Antibody Fv design against a Pirellulales plasmid stabilization system protein

Target, possibly one domain of the protein: MAKVVWSEEALDWMQLIDSYLGEVSPQAAVRTLEGILQQVEMLGDHPRIGGRLPKWDPREVRSKLYGKYQIIYEVDADDGVRVLAVIHGAMDIRRMRF

Starting Fv: VH: EVKLQESGPGLVAPSQSLSITCTVSGFSLTSHGVNWVRQPPGKGLEWLGMIRSSGRTSYNSALKSRLSISKDNSKSQVFLKMNSLQTDDTARYYCARTSQEFFFGGMDYWGQGTSVTVSS VL: DIELTQSPASLAVSLGQRATISCRASKSLSGLSYLQIFWYQQKPGQPPKLLIYLASKRLSGVPDRFWGSGSGTDFTLNIHPVEEEDAATYYCQHAEFWILTFGAGTKLEIK

Every structure and binding outcome here was predicted by computation, and none was measured. Numbering runs sequentially along each chain. Antibody residues carry VH or VL, and unprefixed residues belong to the target.

The site comprised a strand (Val4 to Trp6), its flanking loop residues, and a helical face mixing acidic side chains (Glu8, Glu9, Asp12, Asp18) with hydrophobic ones (Leu11, Met14, Leu33, Leu37). In the starting design, the first lead, VH CDR-H2 met Glu8 and Asp12, VH CDR-H3 reached the strand and hydrophobic patch, and the VL loops lay along the helices.

Trial 1. VH Ser54Arg/Gly105Phe and VL Ile99Pro replaced a serine that grazed Glu8 and two residues without stable target contacts. The variant underperformed badly in silico. No reliable binding pose emerged, so contacts could not explain the result, though removing glycine or adding proline can distort a loop.

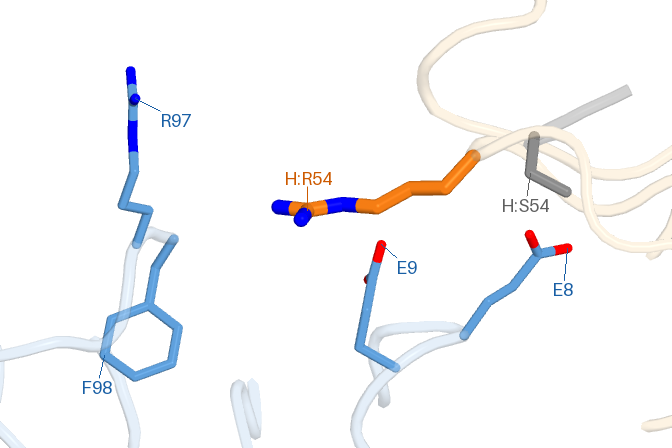
VH Ser54Arg near Glu8 and Glu9, with the old side chain gray, the new one orange and target residues blue. Only one of the repeated predictions is pictured each time, with dashes for its possible hydrogen bonds; the discussion ignores those that don't recur across predictions.

Trial 2. In VH Arg52Asn/Ser53His/Phe104Gln, the arginine had packed against Glu8 and formed a salt bridge with Asp12, the serine had hydrogen-bonded to Glu8, and the phenylalanine had rested on Leu11. The combination was predicted to be strongly deleterious. The complex could not be modelled confidently, perhaps because the acidic patch lost a complementary charge.

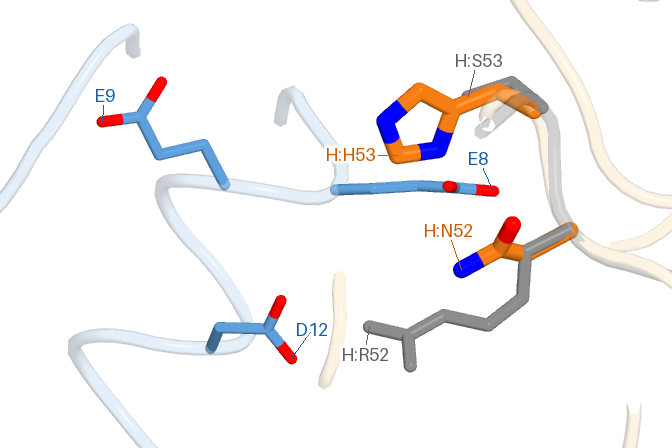
VH Arg52Asn/Ser53His, overlaid on the earlier design's pose, with Glu8, Glu9 and Asp12.

Trial 3. VH His32Tyr/Ser54Arg and VL Phe97Gly changed a histidine without stable contacts, the serine beside Glu8, and a phenylalanine lying against Gln15. The variant outperformed the start in silico and became the current lead. VH Tyr32 packed against Val5, and VH Arg54 formed a salt bridge with Glu9, although VH Arg56 lost its own with Asp12. VL Leu32 now reached Gln15, possibly using room left by the phenylalanine. VH Ser54Arg alone thus seemed unlikely to explain trial 1.

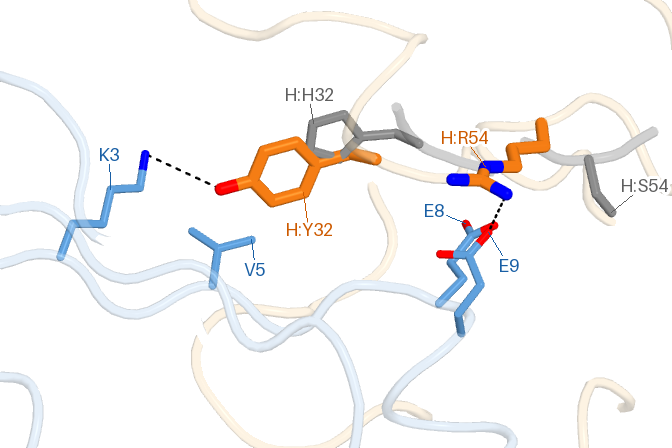
VH Ser54Arg/His32Tyr with Lys3, Val5, Glu8 and Glu9.

Trial 4. VH Tyr32Leu and VL Ser30Asn/Leu32Val altered the tyrosine on Val5, a serine brushing Pro26, and a leucine that packed against Met14, Gln15, Asp18 and Leu33. The modelled interaction became much weaker. VH Leu32 missed Val5, while VL Val32 kept a backbone hydrogen bond to Asp18 but lost Met14 and Gln15. Both replacements probably lacked the necessary reach.

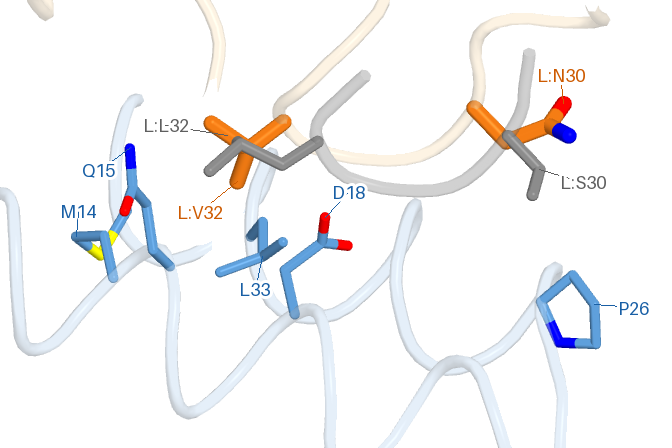
VL Leu32Val/Ser30Asn with Met14, Gln15, Asp18, Pro26 and Leu33.

Trial 5. Before VH Gly33Leu/Phe104Leu and VL Ser30Thr, the glycine and serine only skimmed Glu8 and Pro26, respectively, and the phenylalanine contacted Leu11. The substitutions were expected to hurt. VH Leu104 still met Leu11, and the other two made only marginal contacts. Elsewhere, VH Gln100 lost a hydrogen bond to Trp6 and VL Leu35 left Glu34, suggesting an unfavorable shift in fit.

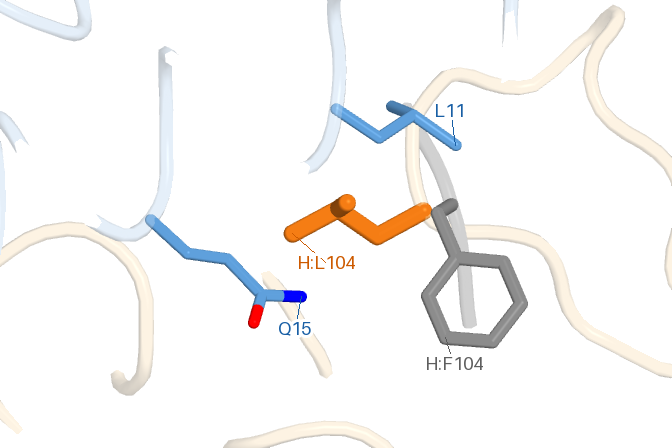
VH Phe104Leu with Leu11 and Gln15.

Trial 6. VH Ser31Lys/Ser53Gly/Phe102Tyr involved a serine near Arg82, the serine bonded to Glu8, and a phenylalanine whose backbone hydrogen-bonded to Trp6. The set was predicted to be neutral, and the lead stood. VH Lys31 packed against Arg82, while VH Tyr102 lost the Trp6 bond. VH Gly53 kept its backbone bond to Glu8 and VH Arg54 added another, perhaps offsetting the missing serine hydroxyl.

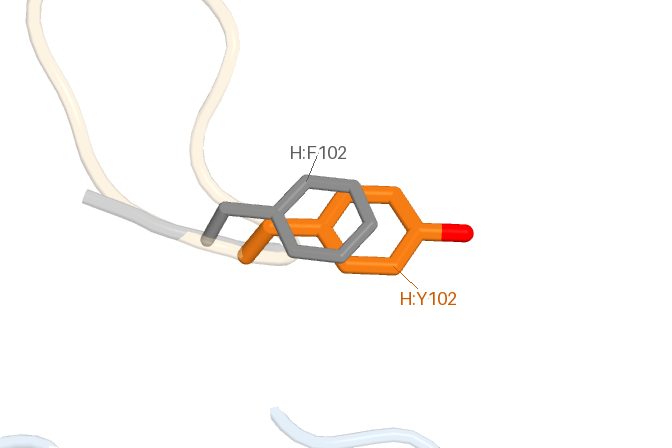
VH Phe102Tyr, with no target residue close enough to be drawn.

Trial 7. VH Gly33Ala/Ser58Tyr replaced the glycine at the edge of Glu8 and a serine without stable contacts. Superior by the score, this variant became the current lead. VH Ala33 made a backbone hydrogen bond to Glu8, and VH Gln100 and VH Phe104 gained packing against Trp6. A methyl group may have steadied the loop without leucine's bulk, although an indirect effect of VH Tyr58, which made no lasting contact, could not be excluded.

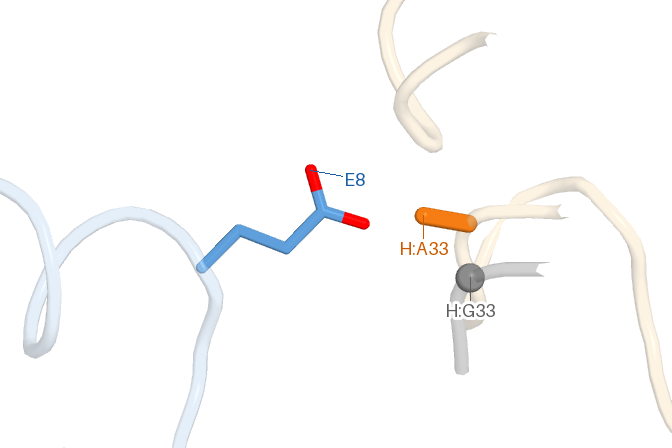
VH Gly33Ala with Glu8.

Trial 8. VH Arg52Gly/Phe102Ser and VL Leu32Ile changed the arginine now bridging Glu8 and Asp12, a phenylalanine grazing Val4 and Trp6, and the leucine spanning Met14 to Leu33. The result was far inferior by the score. No dependable pose was found. Losing the salt bridges was a plausible cause, but isoleucine's different branching could also have mattered.

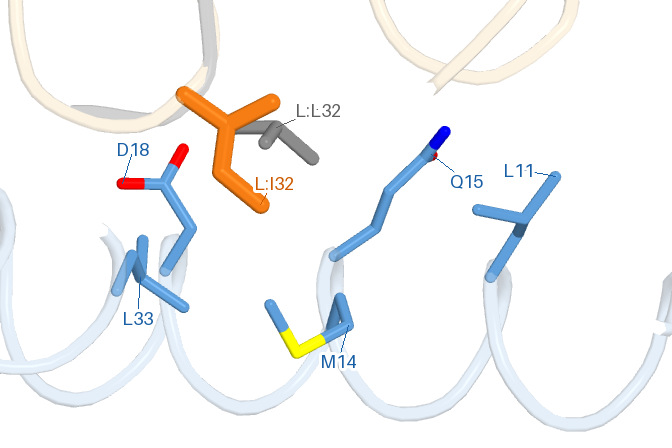
VL Leu32Ile with Leu11, Met14, Gln15, Asp18 and Leu33.

Trial 9. VL Leu32Tyr/Leu35Asn/Trp98Ser replaced that same leucine, another resting on Glu34, and a tryptophan that covered Glu8 and Leu11 while hydrogen-bonding to Asp12. The modelled interaction weakened sharply. VL Tyr32 only brushed Asp18, and the other two held no stable contacts. Tyrosine seemed a poor fit for the leucine's place, and the small polar residues probably could not replace the lost nonpolar surface.

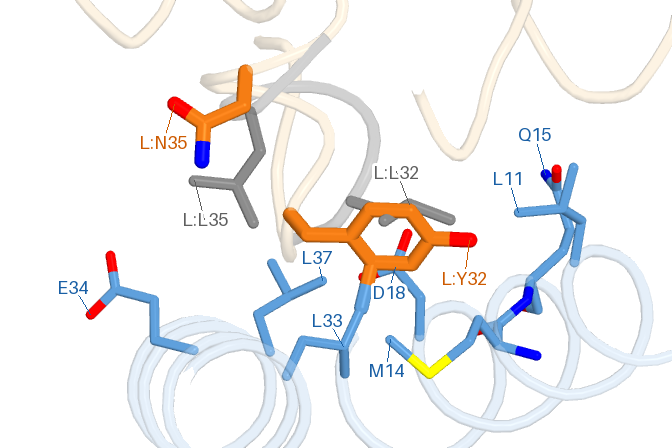
VL Leu32Tyr/Leu35Asn with Met14, Asp18, Leu33 and Glu34.

Trial 10. In VH Arg54Glu/Gln100Asn, the arginine had paired with Glu9, and the glutamine had met Trp6 through packing and a backbone-to-backbone hydrogen bond. The variant roughly matched the current lead in silico and was not kept. VH Glu54 lost the salt bridge, while VH Asn100 retained the backbone bond and packed against Val5. Tolerance of a charge reversal suggested that the Glu9 bridge was dispensable.

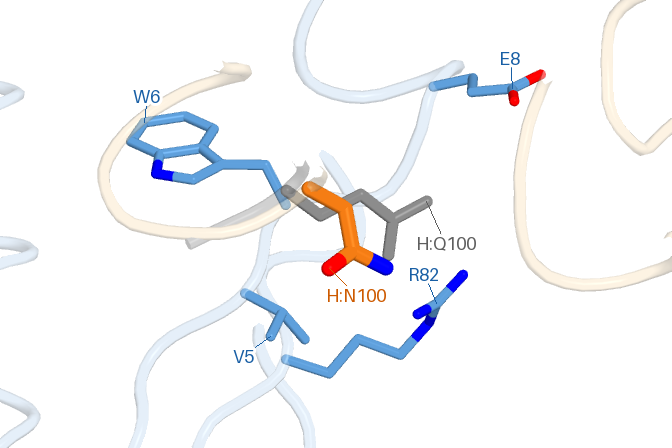
VH Gln100Asn with Val5, Trp6, Glu8 and Arg82.

Trial 11. VH Ala33Gly/Arg54Ser and VL Gly97Phe restored three starting residues, replacing the alanine bonded to Glu8, the arginine paired with Glu9, and a glycine near Gln15. These reversions were expected to hurt greatly. Both VH interactions disappeared, and VL Phe97 again packed against Gln15. Given trial 10, the lost backbone bond or the returning ring seemed likelier causes than the lost charge.

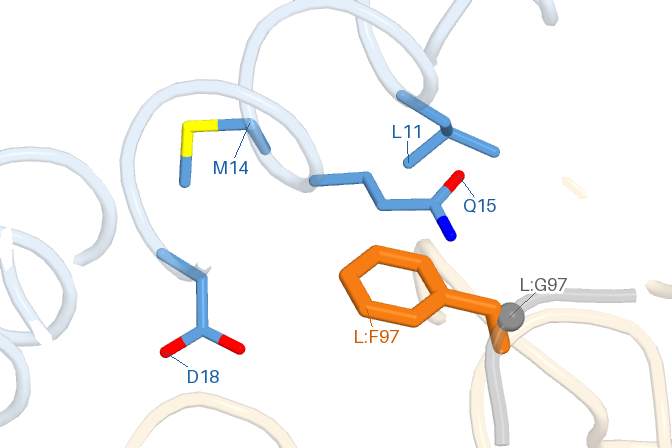
VL Gly97Phe with Leu11, Met14, Gln15 and Asp18.

Trial 12. VH Phe103Met and VL Lys57Asn/Trp98Gln changed a phenylalanine set among Trp6, Leu11, Met14 and Leu37, a lysine skimming Glu41, and the tryptophan over Glu8, Leu11 and Asp12. The variant underperformed in silico. VH Met103 kept the same neighbors, VL Asn57 left Glu41, and VL Gln98 preserved the Asp12 hydrogen bond but none of the packing. A polar bond apparently could not stand in for a broad ring, although no substitution was isolated.

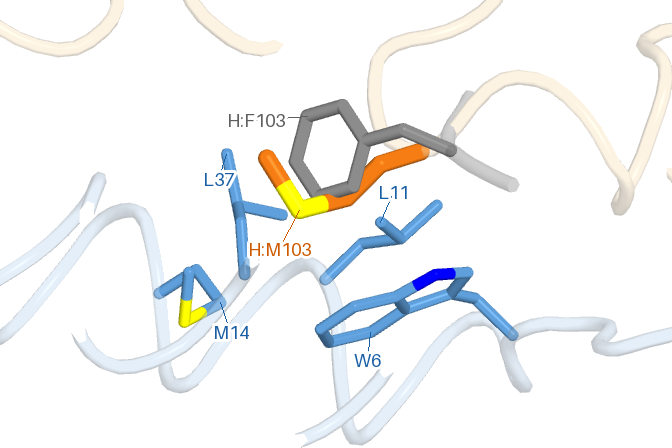
VH Phe103Met with Trp6, Leu11, Met14 and Leu37.

Trial 13. VH Arg52Lys/Ser53Arg/Gln100Glu altered two partners of Glu8 and the glutamine against Trp6. Together they were predicted to be highly deleterious. With no trustworthy pose, the cause remained uncertain, but positive charge in CDR-H2 was not sufficient. Lysine lacks arginine's flat, forked guanidinium group, which suits neighboring carboxylates.

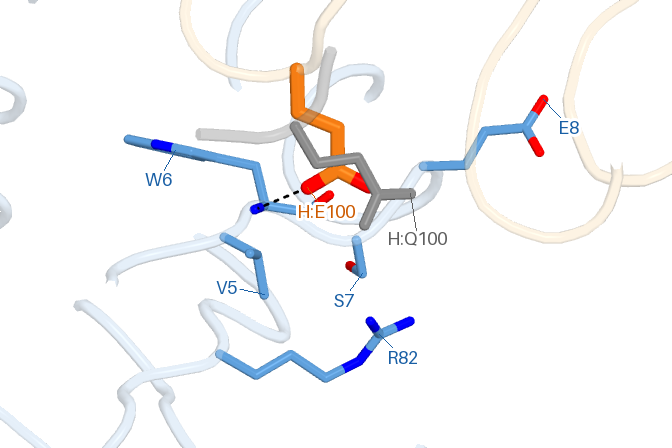
VH Gln100Glu with Val5, Trp6, Ser7 and Glu8.

Trial 14. VH Thr98Leu/Phe102Pro/Phe104Gly replaced a threonine without stable contacts, the phenylalanine grazing Val4 and Trp6, and another packed against Trp6, Ser7, Glu8 and Leu11. The modelled interaction grew stronger, making this the current lead. VH Pro102 formed a backbone hydrogen bond to Trp6, VH Gly104 only skimmed Leu11, and VH Leu98 made no lasting contact. VL Trp98 gained packing against Asp12 and Gln15, plus a hydrogen bond to Gln15. Proline's rigidity and glycine's small size may together have let the loops seat better.

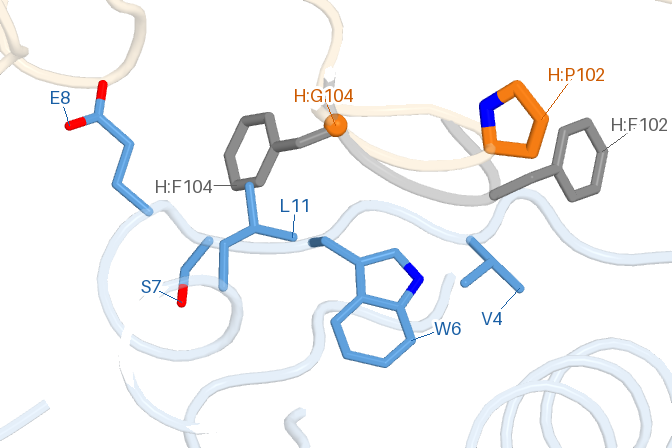
VH Phe104Gly/Phe102Pro with Val4, Trp6, Ser7, Glu8 and Leu11.

Trial 15. VH Tyr32His/Gln100Lys and VL Gly97Phe changed a tyrosine now only brushing Val5 and Glu8, the glutamine on Val5 and Trp6, and the glycine near Gln15. This variant fell far below the current lead in silico. VH Lys100 lost the Trp6 backbone bond. VL Phe97 packed against Leu11, Met14 and Gln15, but VL Leu32 and VL Trp98 both lost packing on Gln15, suggesting that the ring displaced better contacts.

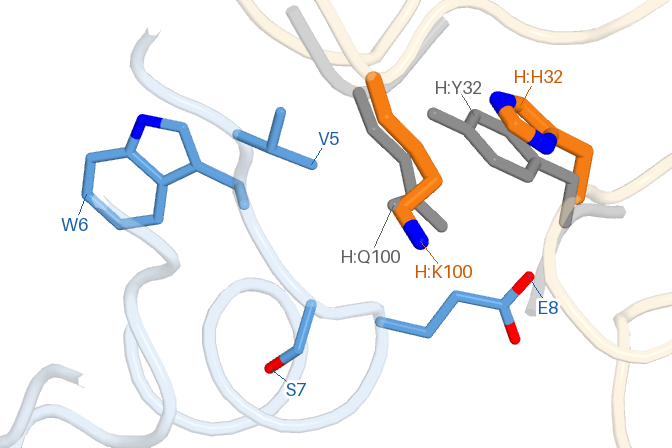
VH Gln100Lys/Tyr32His with Val5, Trp6, Ser7 and Glu8.

Trial 16. In VH Ser31Asn/Arg52Gly/Arg54Lys, the serine had lightly touched Glu8, VH Arg52 had bridged Glu8 and Asp12, and VH Arg54 had only grazed Glu9. The substitutions were expected to hurt severely. VH Gly52 made no salt bridges, the other two had no stable contacts, and VH Ala33 lost its Glu8 bond. Leaving the acidic pair without its arginine was the likeliest reason.

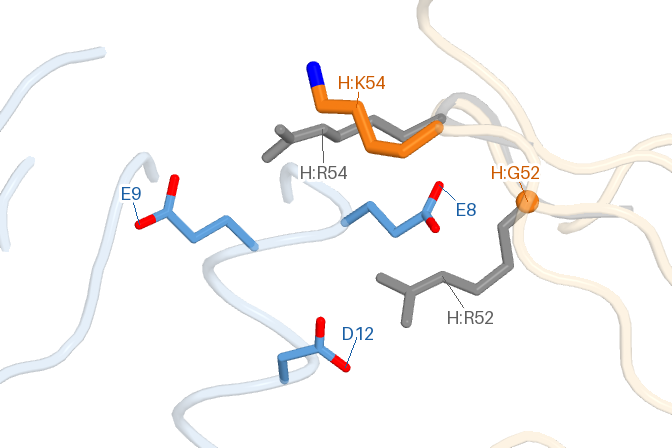
VH Arg52Gly/Arg54Lys with Glu8, Glu9 and Asp12.

The best design came from trial 14 and carried VH His32Tyr/Gly33Ala/Ser54Arg/Ser58Tyr/Thr98Leu/Phe102Pro/Phe104Gly and VL Phe97Gly. It far outperformed the start in silico, with a confidently predicted interface.

Final Fv: VH: EVKLQESGPGLVAPSQSLSITCTVSGFSLTSYAVNWVRQPPGKGLEWLGMIRSRGRTYYNSALKSRLSISKDNSKSQVFLKMNSLQTDDTARYYCARLSQEPFGGGMDYWGQGTSVTVSS VL: DIELTQSPASLAVSLGQRATISCRASKSLSGLSYLQIFWYQQKPGQPPKLLIYLASKRLSGVPDRFWGSGSGTDFTLNIHPVEEEDAATYYCQHAEGWILTFGAGTKLEIK

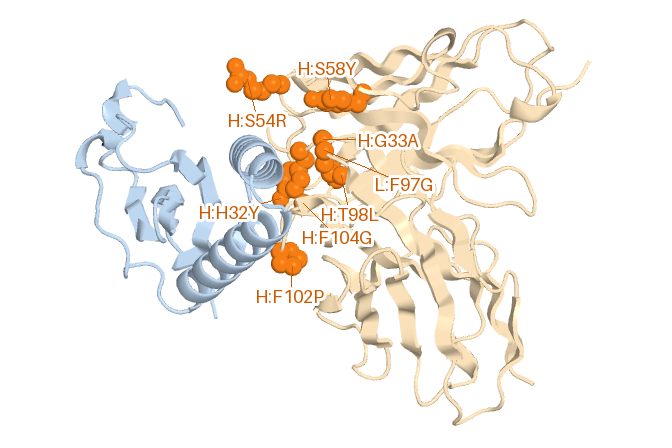
The whole final complex, with the target pale blue, the binder pale orange, and side chains that differ from the start as orange spheres.

Because substitutions came in groups, preferences at single positions remain inferences. At Glu8 and Asp12, the predictions favored VH Arg52, supported by hydrogen bonds to Glu8 from VH Ala33 and VH Ser53. Along the strand, they favored backbone bonds to Trp6 from a neutral amide residue at VH 100 and from VH Pro102, with VH Tyr32 nearby. On the helical face, they favored the ring of VH Phe103 against Trp6, Leu11 and Leu37, VL Leu32 among Met14, Gln15, Asp18 and Leu33, VL Leu35 on Glu34, and the broad, hydrogen-bonding VL Trp98 across Glu8 to Gln15. Glycine suited VL 97 and, alongside VH Pro102, VH 104, whereas the charge at VH 54 appeared to matter little. The predictions argued against replacing VH Arg52, VL Leu32 or VL Trp98, placing a charge at VH 100, or crowding Gln15 with a ring at VL 97.